The target is a bacterial DUF433 domain-containing protein.

Target sequence: MIDWSSCSAVEQDPARVSGAWLFHGTRVPVAALFENLEDDASVHEFVDWFPGVTLTQARAVLEYAARSAMATA

Starting minibinder sequence: MIEEIREMIEAIREAEDPDEAMEVAIYAFQKLRRLKPSEKLKELLQKYFEELQEAKSTEEVREVLDEFEEELAKLE

Folding the sequences together gives this model.
Amino acid sequence: MIDWSSCSAVEQDPARVSGAWLFHGTRVPVAALFENLEDDASVHEFVDWFPGVTLTQARAVLEYAARSAMATA
Amino acid sequence: MIEEIREMIEAIREAEDPDEAMEVAIYAFQKLRRLKPSEKLKELLQKYFEELQEAKSTEEVREVLDEFEEELAKLE
Repeated sequence: MIDWSSCSAVEQDPARVSGAWLFHGTRVPVAALFENLEDDASVHEFVDWFPGVTLTQARAVLEYAARSAMATA
Repeated sequence: MIEEIREMIEAIREAEDPDEAMEVAIYAFQKLRRLKPSEKLKELLQKYFEELQEAKSTEEVREVLDEFEEELAKLE
């Protein structure tokens, strides 16, 4: 399970969206990026479709996830 | 396209609170992206998506959706 607490592009509020991690300043879950990528969207298309999420934020989330996937337990 | 958007609006109206409304809206946006709406329709969708993010109550969500539906009817 990825620990998003060190990712500056996202935030969490237990009272919002069932405590999901959100792109900072939005109510868009981080998971939505990955769901849209699975649905054959580019990162550029994702940020174009979800106003408030920036390309910088999306790339930061992807970089963070990649580093997390490489981390040892 | 217009009918898919109306279905989205109805699903969002059934939400119990603004957070559930956002969850439904995000899922619907993913589906609508694949349908490749016109730029004008896309701009309208994005406007009301942003307004939904600001809604703090079920009543505010309903107000956003009512306005959205009125604007949508002008495109038919």

All structures and effects on binding described here come from computation, not from experiment.

## Candidate 1: Q30R/R34K

On the binder's second helix, Gln30 rests against the target's Asn36 and Asp39, and Arg34 forms a salt bridge with that same aspartate. Does Q30R/R34K disrupt association with the target?

No, association is predicted to improve, and this candidate becomes the template for further changes. Arg30 forms salt bridges with target Glu35 and Asp39. Lys34 still touches Asp39, though neither it nor binder Arg33 keeps a salt bridge there. A positive charge may be better placed at position 30 for this acidic patch, but neither change is tested alone.

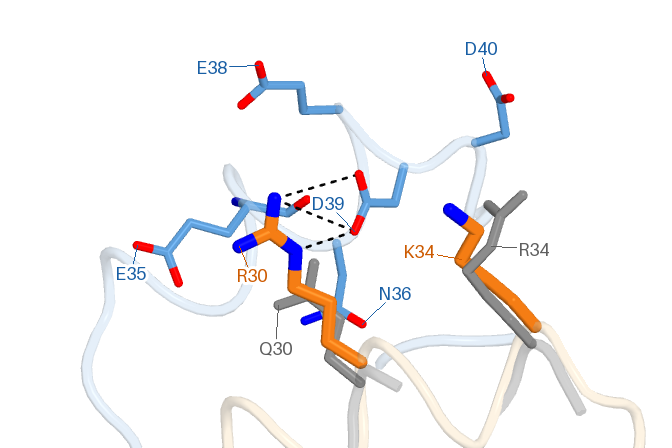
Q30R/R34K, with old side chains in gray, new ones in orange, and target Glu35, Asn36, Glu38, Asp39 and Asp40 in blue. In every panel, a dashed line is a polar contact in that particular model; the text follows the consensus of the predictions, so the two can differ.

## Candidate 2: F29L/Q53K

Binder Phe29, on helix 2, lies against target Trp49 and Phe50. Gln53, on helix 3, hydrogen-bonds to the target backbone at Arg27 and Pro51. Is binding preserved in F29L/Q53K?

No, predicted binding is reduced, and the template stays. Leu29 touches both aromatic residues, while Lys53 loses the bond to Arg27's backbone. A lysine near that arginine may be unfavorable, though either change could be responsible.

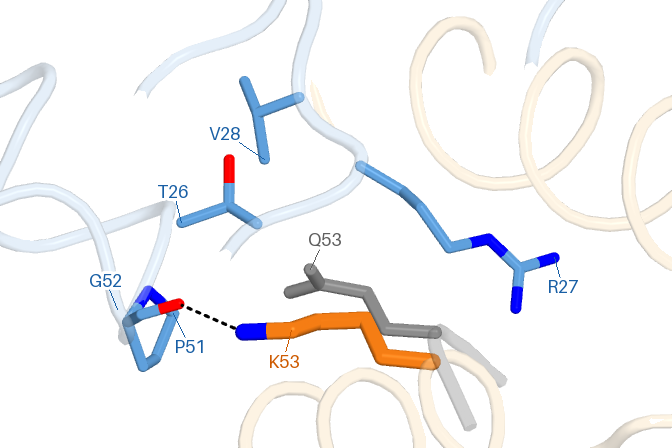
Q53K beside target Thr26, Arg27, Val28 and Pro51.

## Candidate 3: Q53D

Q53D puts a shorter, acidic residue in place of the glutamine that bonds to target Arg27 and Pro51. What is the expected effect on binding?

Essentially none, so the template keeps Gln53. Asp53 gains a salt bridge with Arg27 but gives up the bond to Pro51, and the two effects may cancel.

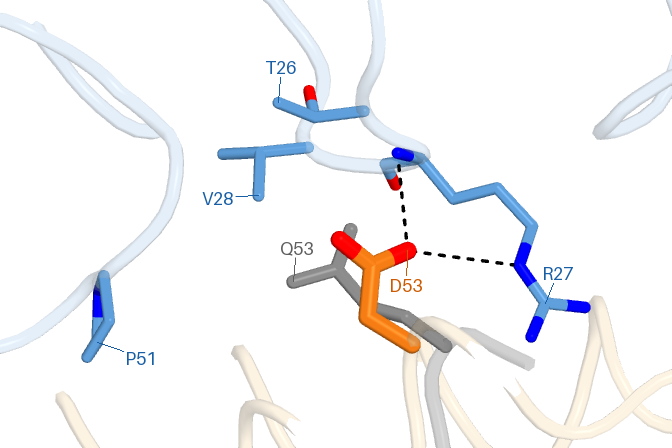
Q53D with target Thr26, Arg27, Val28 and Pro51.

## Candidate 4: F29Y/L32E

Binder Phe29 meets target Trp49 and Phe50, while nearby Leu32 only grazes the tryptophan. Is F29Y/L32E likely to reinforce the interaction?

No, it is predicted to undermine it, and both changes are dropped. Tyr29 adds a hydrogen bond to Trp49's backbone, but binder Ile26 loses touch with Phe50, and binder Arg33 loses its bond to target Asp39's backbone. Extra polarity may sit poorly beside this aromatic patch.

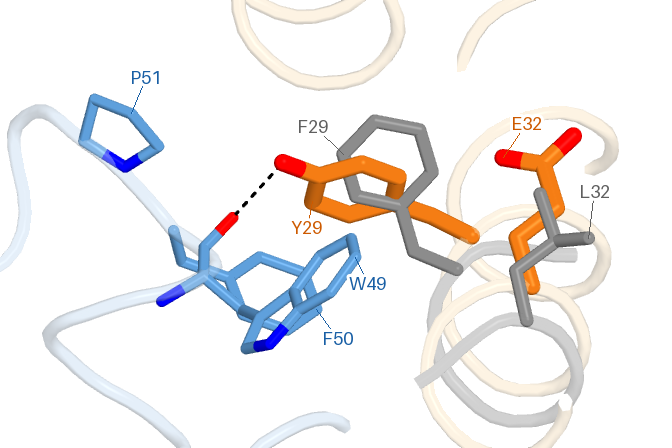
F29Y/L32E near target Trp49, Phe50 and Pro51.

## Candidate 5: P37Y/K42L

Pro37, in a binder loop, and Lys42, on helix 3, both touch target Trp49. The lysine also pairs with target Asp48. Does P37Y/K42L make this a weaker binder?

Yes, it is predicted to be weaker, so the template stands. The complex cannot be modelled reliably, leaving the new contacts unknown. Losing the salt bridge or the proline's rigidity could be to blame.

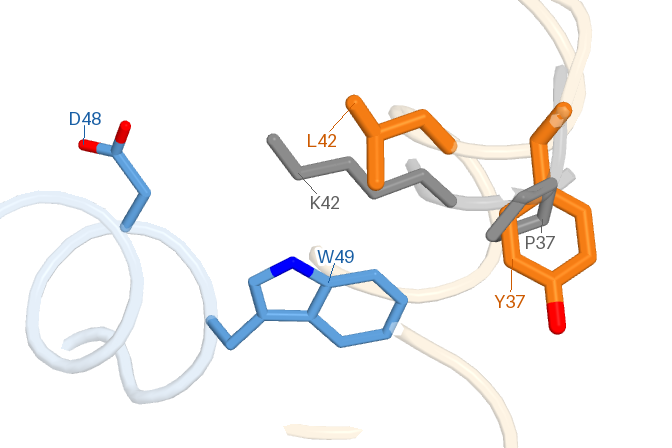
P37Y/K42L with target Asp48 and Trp49.

## Candidate 6: K42T/Q53F

K42T/Q53F replaces the lysine that contacts target Asp48 and Trp49, along with the glutamine that bonds to target Arg27 and Pro51. Is it a help, a hindrance, or neither?

A predicted hindrance, and it is set aside. The binder's placement is too uncertain to read contacts from. Both candidates lacking Lys42 fare worse, which hints that it matters, but each carries another change too.

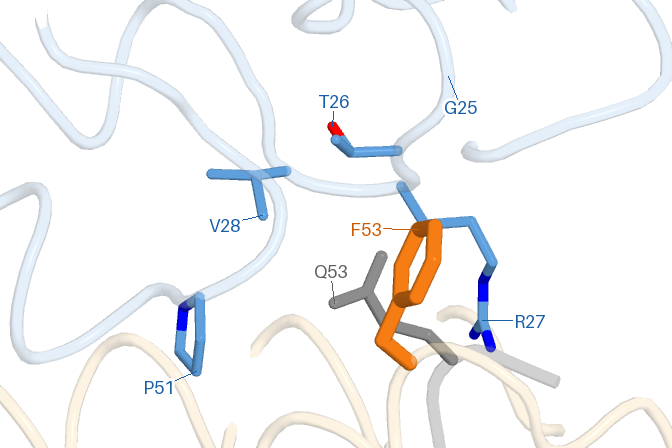
Q53F near target Thr26, Arg27, Val28 and Pro51.

## Candidate 7: I26F/R30Y

On helix 2, binder Ile26 nestles against target Pro29 and Phe50, and Arg30 pairs with target Glu35 and Asp39. Does I26F/R30Y disrupt association?

Yes, predicted association is severely disrupted, and the template is retained. No dependable bound arrangement emerges. Tyrosine cannot replace arginine's charge, and phenylalanine may be too bulky at position 26.

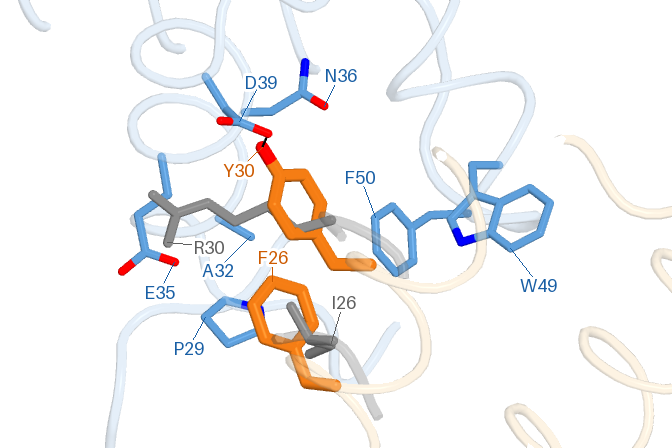
I26F/R30Y amid target Pro29, Glu35, Asn36, Asp39 and Phe50.

## Candidate 8: Q53M

Q53M removes the amide of binder Gln53, which bonds to the target backbone at Arg27 and Pro51. Is binding preserved?

Yes, computed binding is essentially preserved, and the template stays as it is. Met53 leans on target Thr26 and Arg27, and its own backbone still bonds to Arg27. The new packing may offset the lost side-chain bonds.

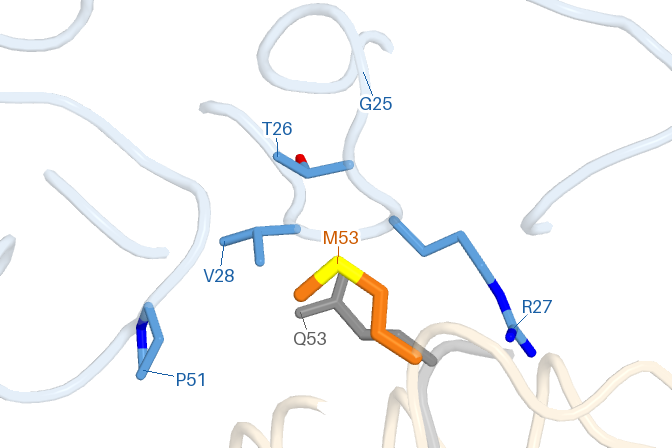
Q53M alongside target Thr26, Arg27, Val28 and Pro51.

## Candidate 9: E10Q/E43R

Binder Glu10, on helix 1, and Glu43, on helix 3, have no lasting contact with the target. What should we expect from E10Q/E43R?

No real effect on binding is expected, and neither change is kept. The new residues do not engage the target either, which probably explains why the shift in charge matters so little.

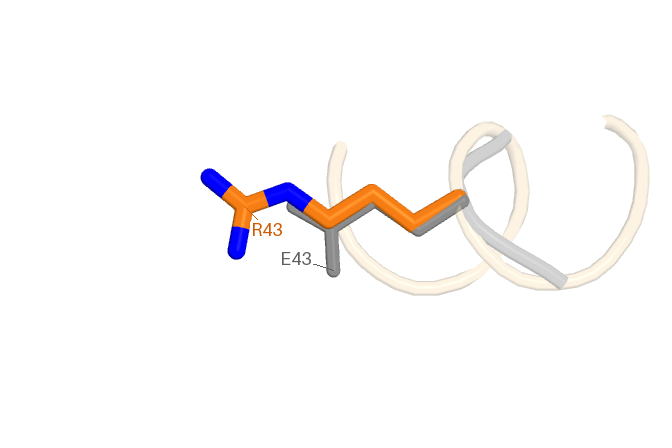
E43R, with no target residue close enough to draw.

## Candidate 10: F29M

F29M swaps the binder ring lying against target Trp49 and Phe50 for a flexible, nonpolar chain. Is the interaction likely to be reinforced?

Yes, reinforcement is predicted, and this is the new template. Met29 keeps both aromatic partners, and binder Lys31 gains a salt bridge with target Asp39. A slimmer side chain may let helix 2 settle more comfortably.

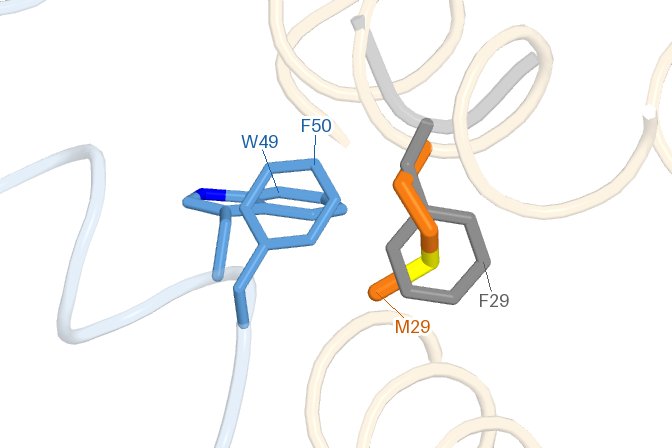
F29M against target Trp49 and Phe50.

## Candidate 11: E23Q/E50L

Binder Glu23, on helix 2, has no consistent target partner, while Glu50, on helix 3, touches target Pro51. Does E23Q/E50L make the binder weaker?

No, it is predicted to be far stronger, and both changes enter the template. Gln23 contacts target Val17 and Pro29 and hydrogen-bonds to Arg27's backbone, while Leu50 stays on Pro51. Binder Ile26 shifts from target Pro29 to Val28, and the backbone of binder Leu52 now bonds to Arg27.

Unlike glutamate, glutamine can donate a hydrogen bond to a backbone carbonyl, and leucine plausibly suits a nonpolar proline ring. Either change, or both, could supply the gain.

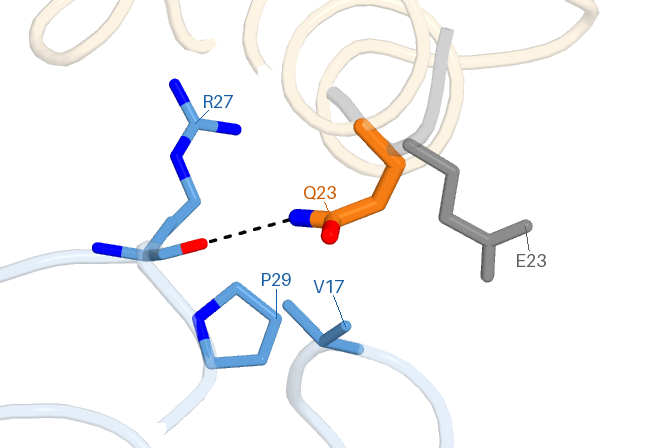
E23Q with target Val17, Arg27 and Pro29.

## Candidate 12: R30H/F49A

Binder Arg30 pairs with target Glu35 and Asp39, and Phe49, on helix 3, sits against target Val28, Phe50 and Pro51. What is the verdict on R30H/F49A: help, hindrance, or neither?

A large hindrance to predicted binding, so neither change is adopted. His30 hydrogen-bonds to Asp39 but makes no salt bridges, and binder Lys31 and Arg33 lose theirs too. Ala49 has no stable contact with the target. Lost charge pairing and lost hydrophobic packing probably both contribute.

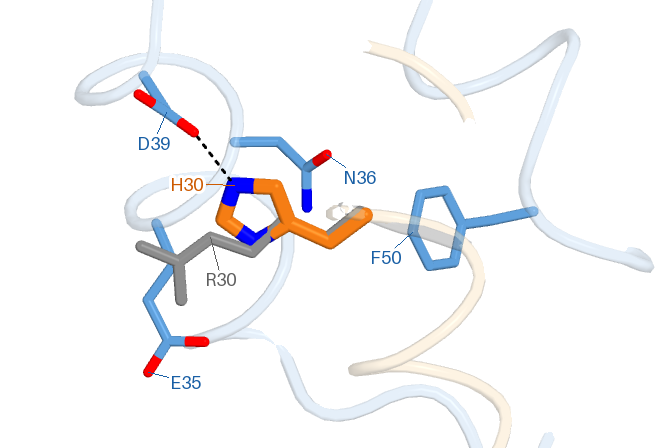
R30H near target Glu35, Asn36, Asp39 and Phe50.

## Candidate 13: I26L

Binder Ile26 now touches target Val28 and Phe50. Does I26L, which moves the side chain's branch point, disrupt association?

Yes, modelled association suffers greatly, and Ile26 stays. Leu26 keeps those partners and adds target Pro29, but binder Gln23 loses its contact with that proline, and both Gln23 and Leu52 lose their hydrogen bonds to target Arg27. Leucine's shape seems to displace useful neighboring interactions.

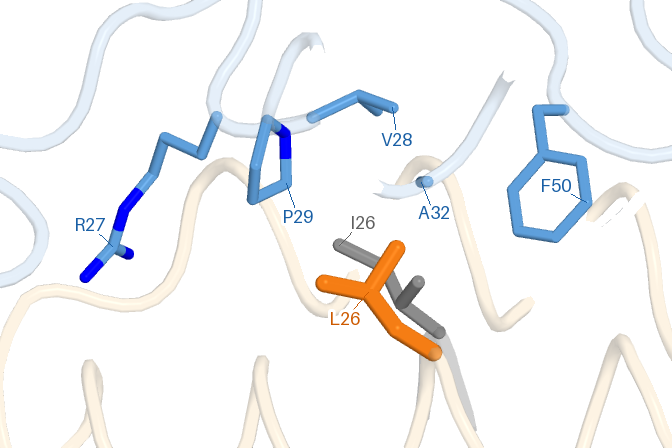
I26L among target Arg27, Val28, Pro29, Ala32 and Phe50.

## Candidate 14: Q53D

In the current template, Gln53 touches target Thr26 and bonds to Arg27, but no longer bonds to Pro51. Is binding preserved with Q53D in this setting?

It is predicted to be preserved and improved, and Asp53 joins the template. It keeps the glutamine's contacts and adds a salt bridge with Arg27. The same change was neutral in candidate 3, perhaps because it then cost a bond to Pro51.

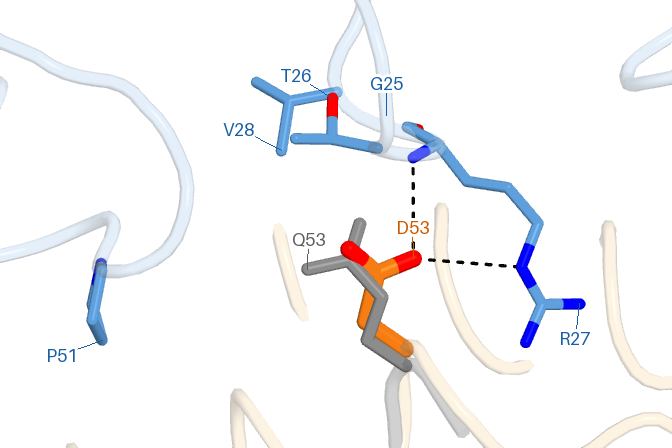
Q53D beside target Gly25, Thr26, Arg27, Val28 and Pro51.

## Candidate 15: E51K

Binder Glu51, on helix 3, makes no persistent target contact. What is the expected effect of reversing its charge with E51K?

Binding is expected to stay about the same, and the template keeps Glu51. Lys51 finds no partner either, suggesting that this position contributes little to the interface.

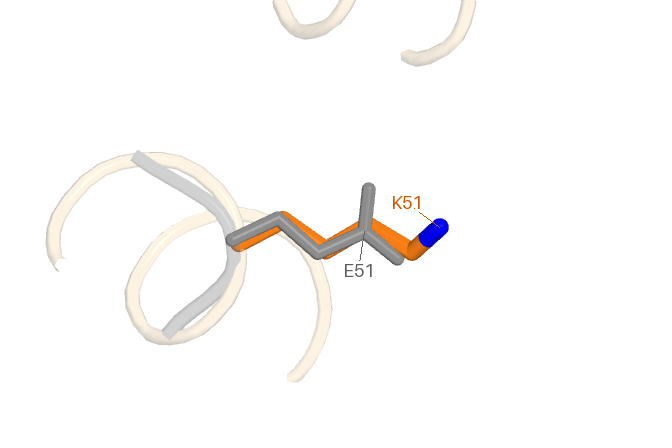
E51K, with no target residue near enough to show.

## Candidate 16: M29V

Binder Met29 rests on target Trp49 and Phe50. Is M29V likely to reinforce the interaction?

No, the predicted interaction is left much as it is, and Met29 remains. The smaller valine reaches both aromatic residues, so a modest nonpolar side chain appears sufficient. This also hints that Lys53, rather than Leu29, was the liability in candidate 2.

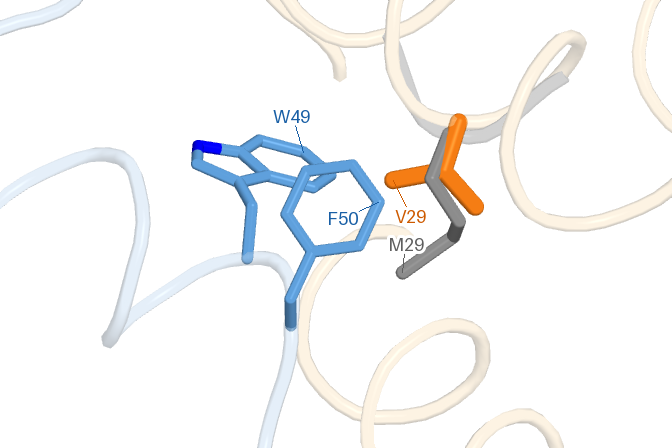
M29V against target Trp49 and Phe50.

## What the predictions favor

The best design is candidate 14, which carries E23Q/F29M/Q30R/R34K/E50L/Q53D and is predicted to bind far better than the starting minibinder.

Final sequence: MIEEIREMIEAIREAEDPDEAMQVAIYAMRKLRKLKPSEKLKELLQKYFLELDEAKSTEEVREVLDEFEEELAKLE

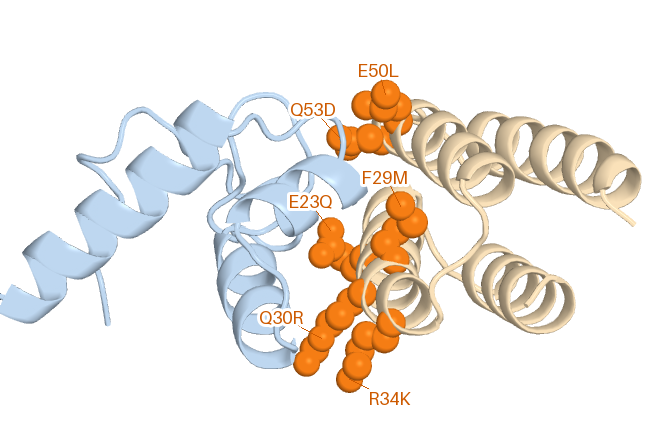
The final complex, with the target in pale blue, the binder in pale orange, and side chains that differ from the start as orange spheres.

Around target Arg27, the predictions favor acidic partners and hydrogen bonds. Binder Asp19 and Asp53 supply salt bridges, while a neutral amide at position 23 bonds to the arginine's backbone. The target's acidic residues call for positive side chains: binder Arg30 and Lys31 at the Glu35 and Asp39 patch, Arg33 at target Glu45, and Lys42 at target Asp48.

The target's nonpolar surface of Val28, Trp49, Phe50 and Pro51 is best matched by a binder with isoleucine at 26, methionine or valine at 29, phenylalanine at 49 and leucine at 50. Charge changes at binder positions 10, 43 and 51 make little predicted difference.

The clearest thing to avoid is reshaping binder Ile26, where even leucine is costly. With less certainty, because the changes came in pairs, the predictions also argue against replacing the binder's Arg30, Pro37 or Lys42, shrinking its Phe49, adding polarity at 29 and 32, or putting lysine or phenylalanine at 53.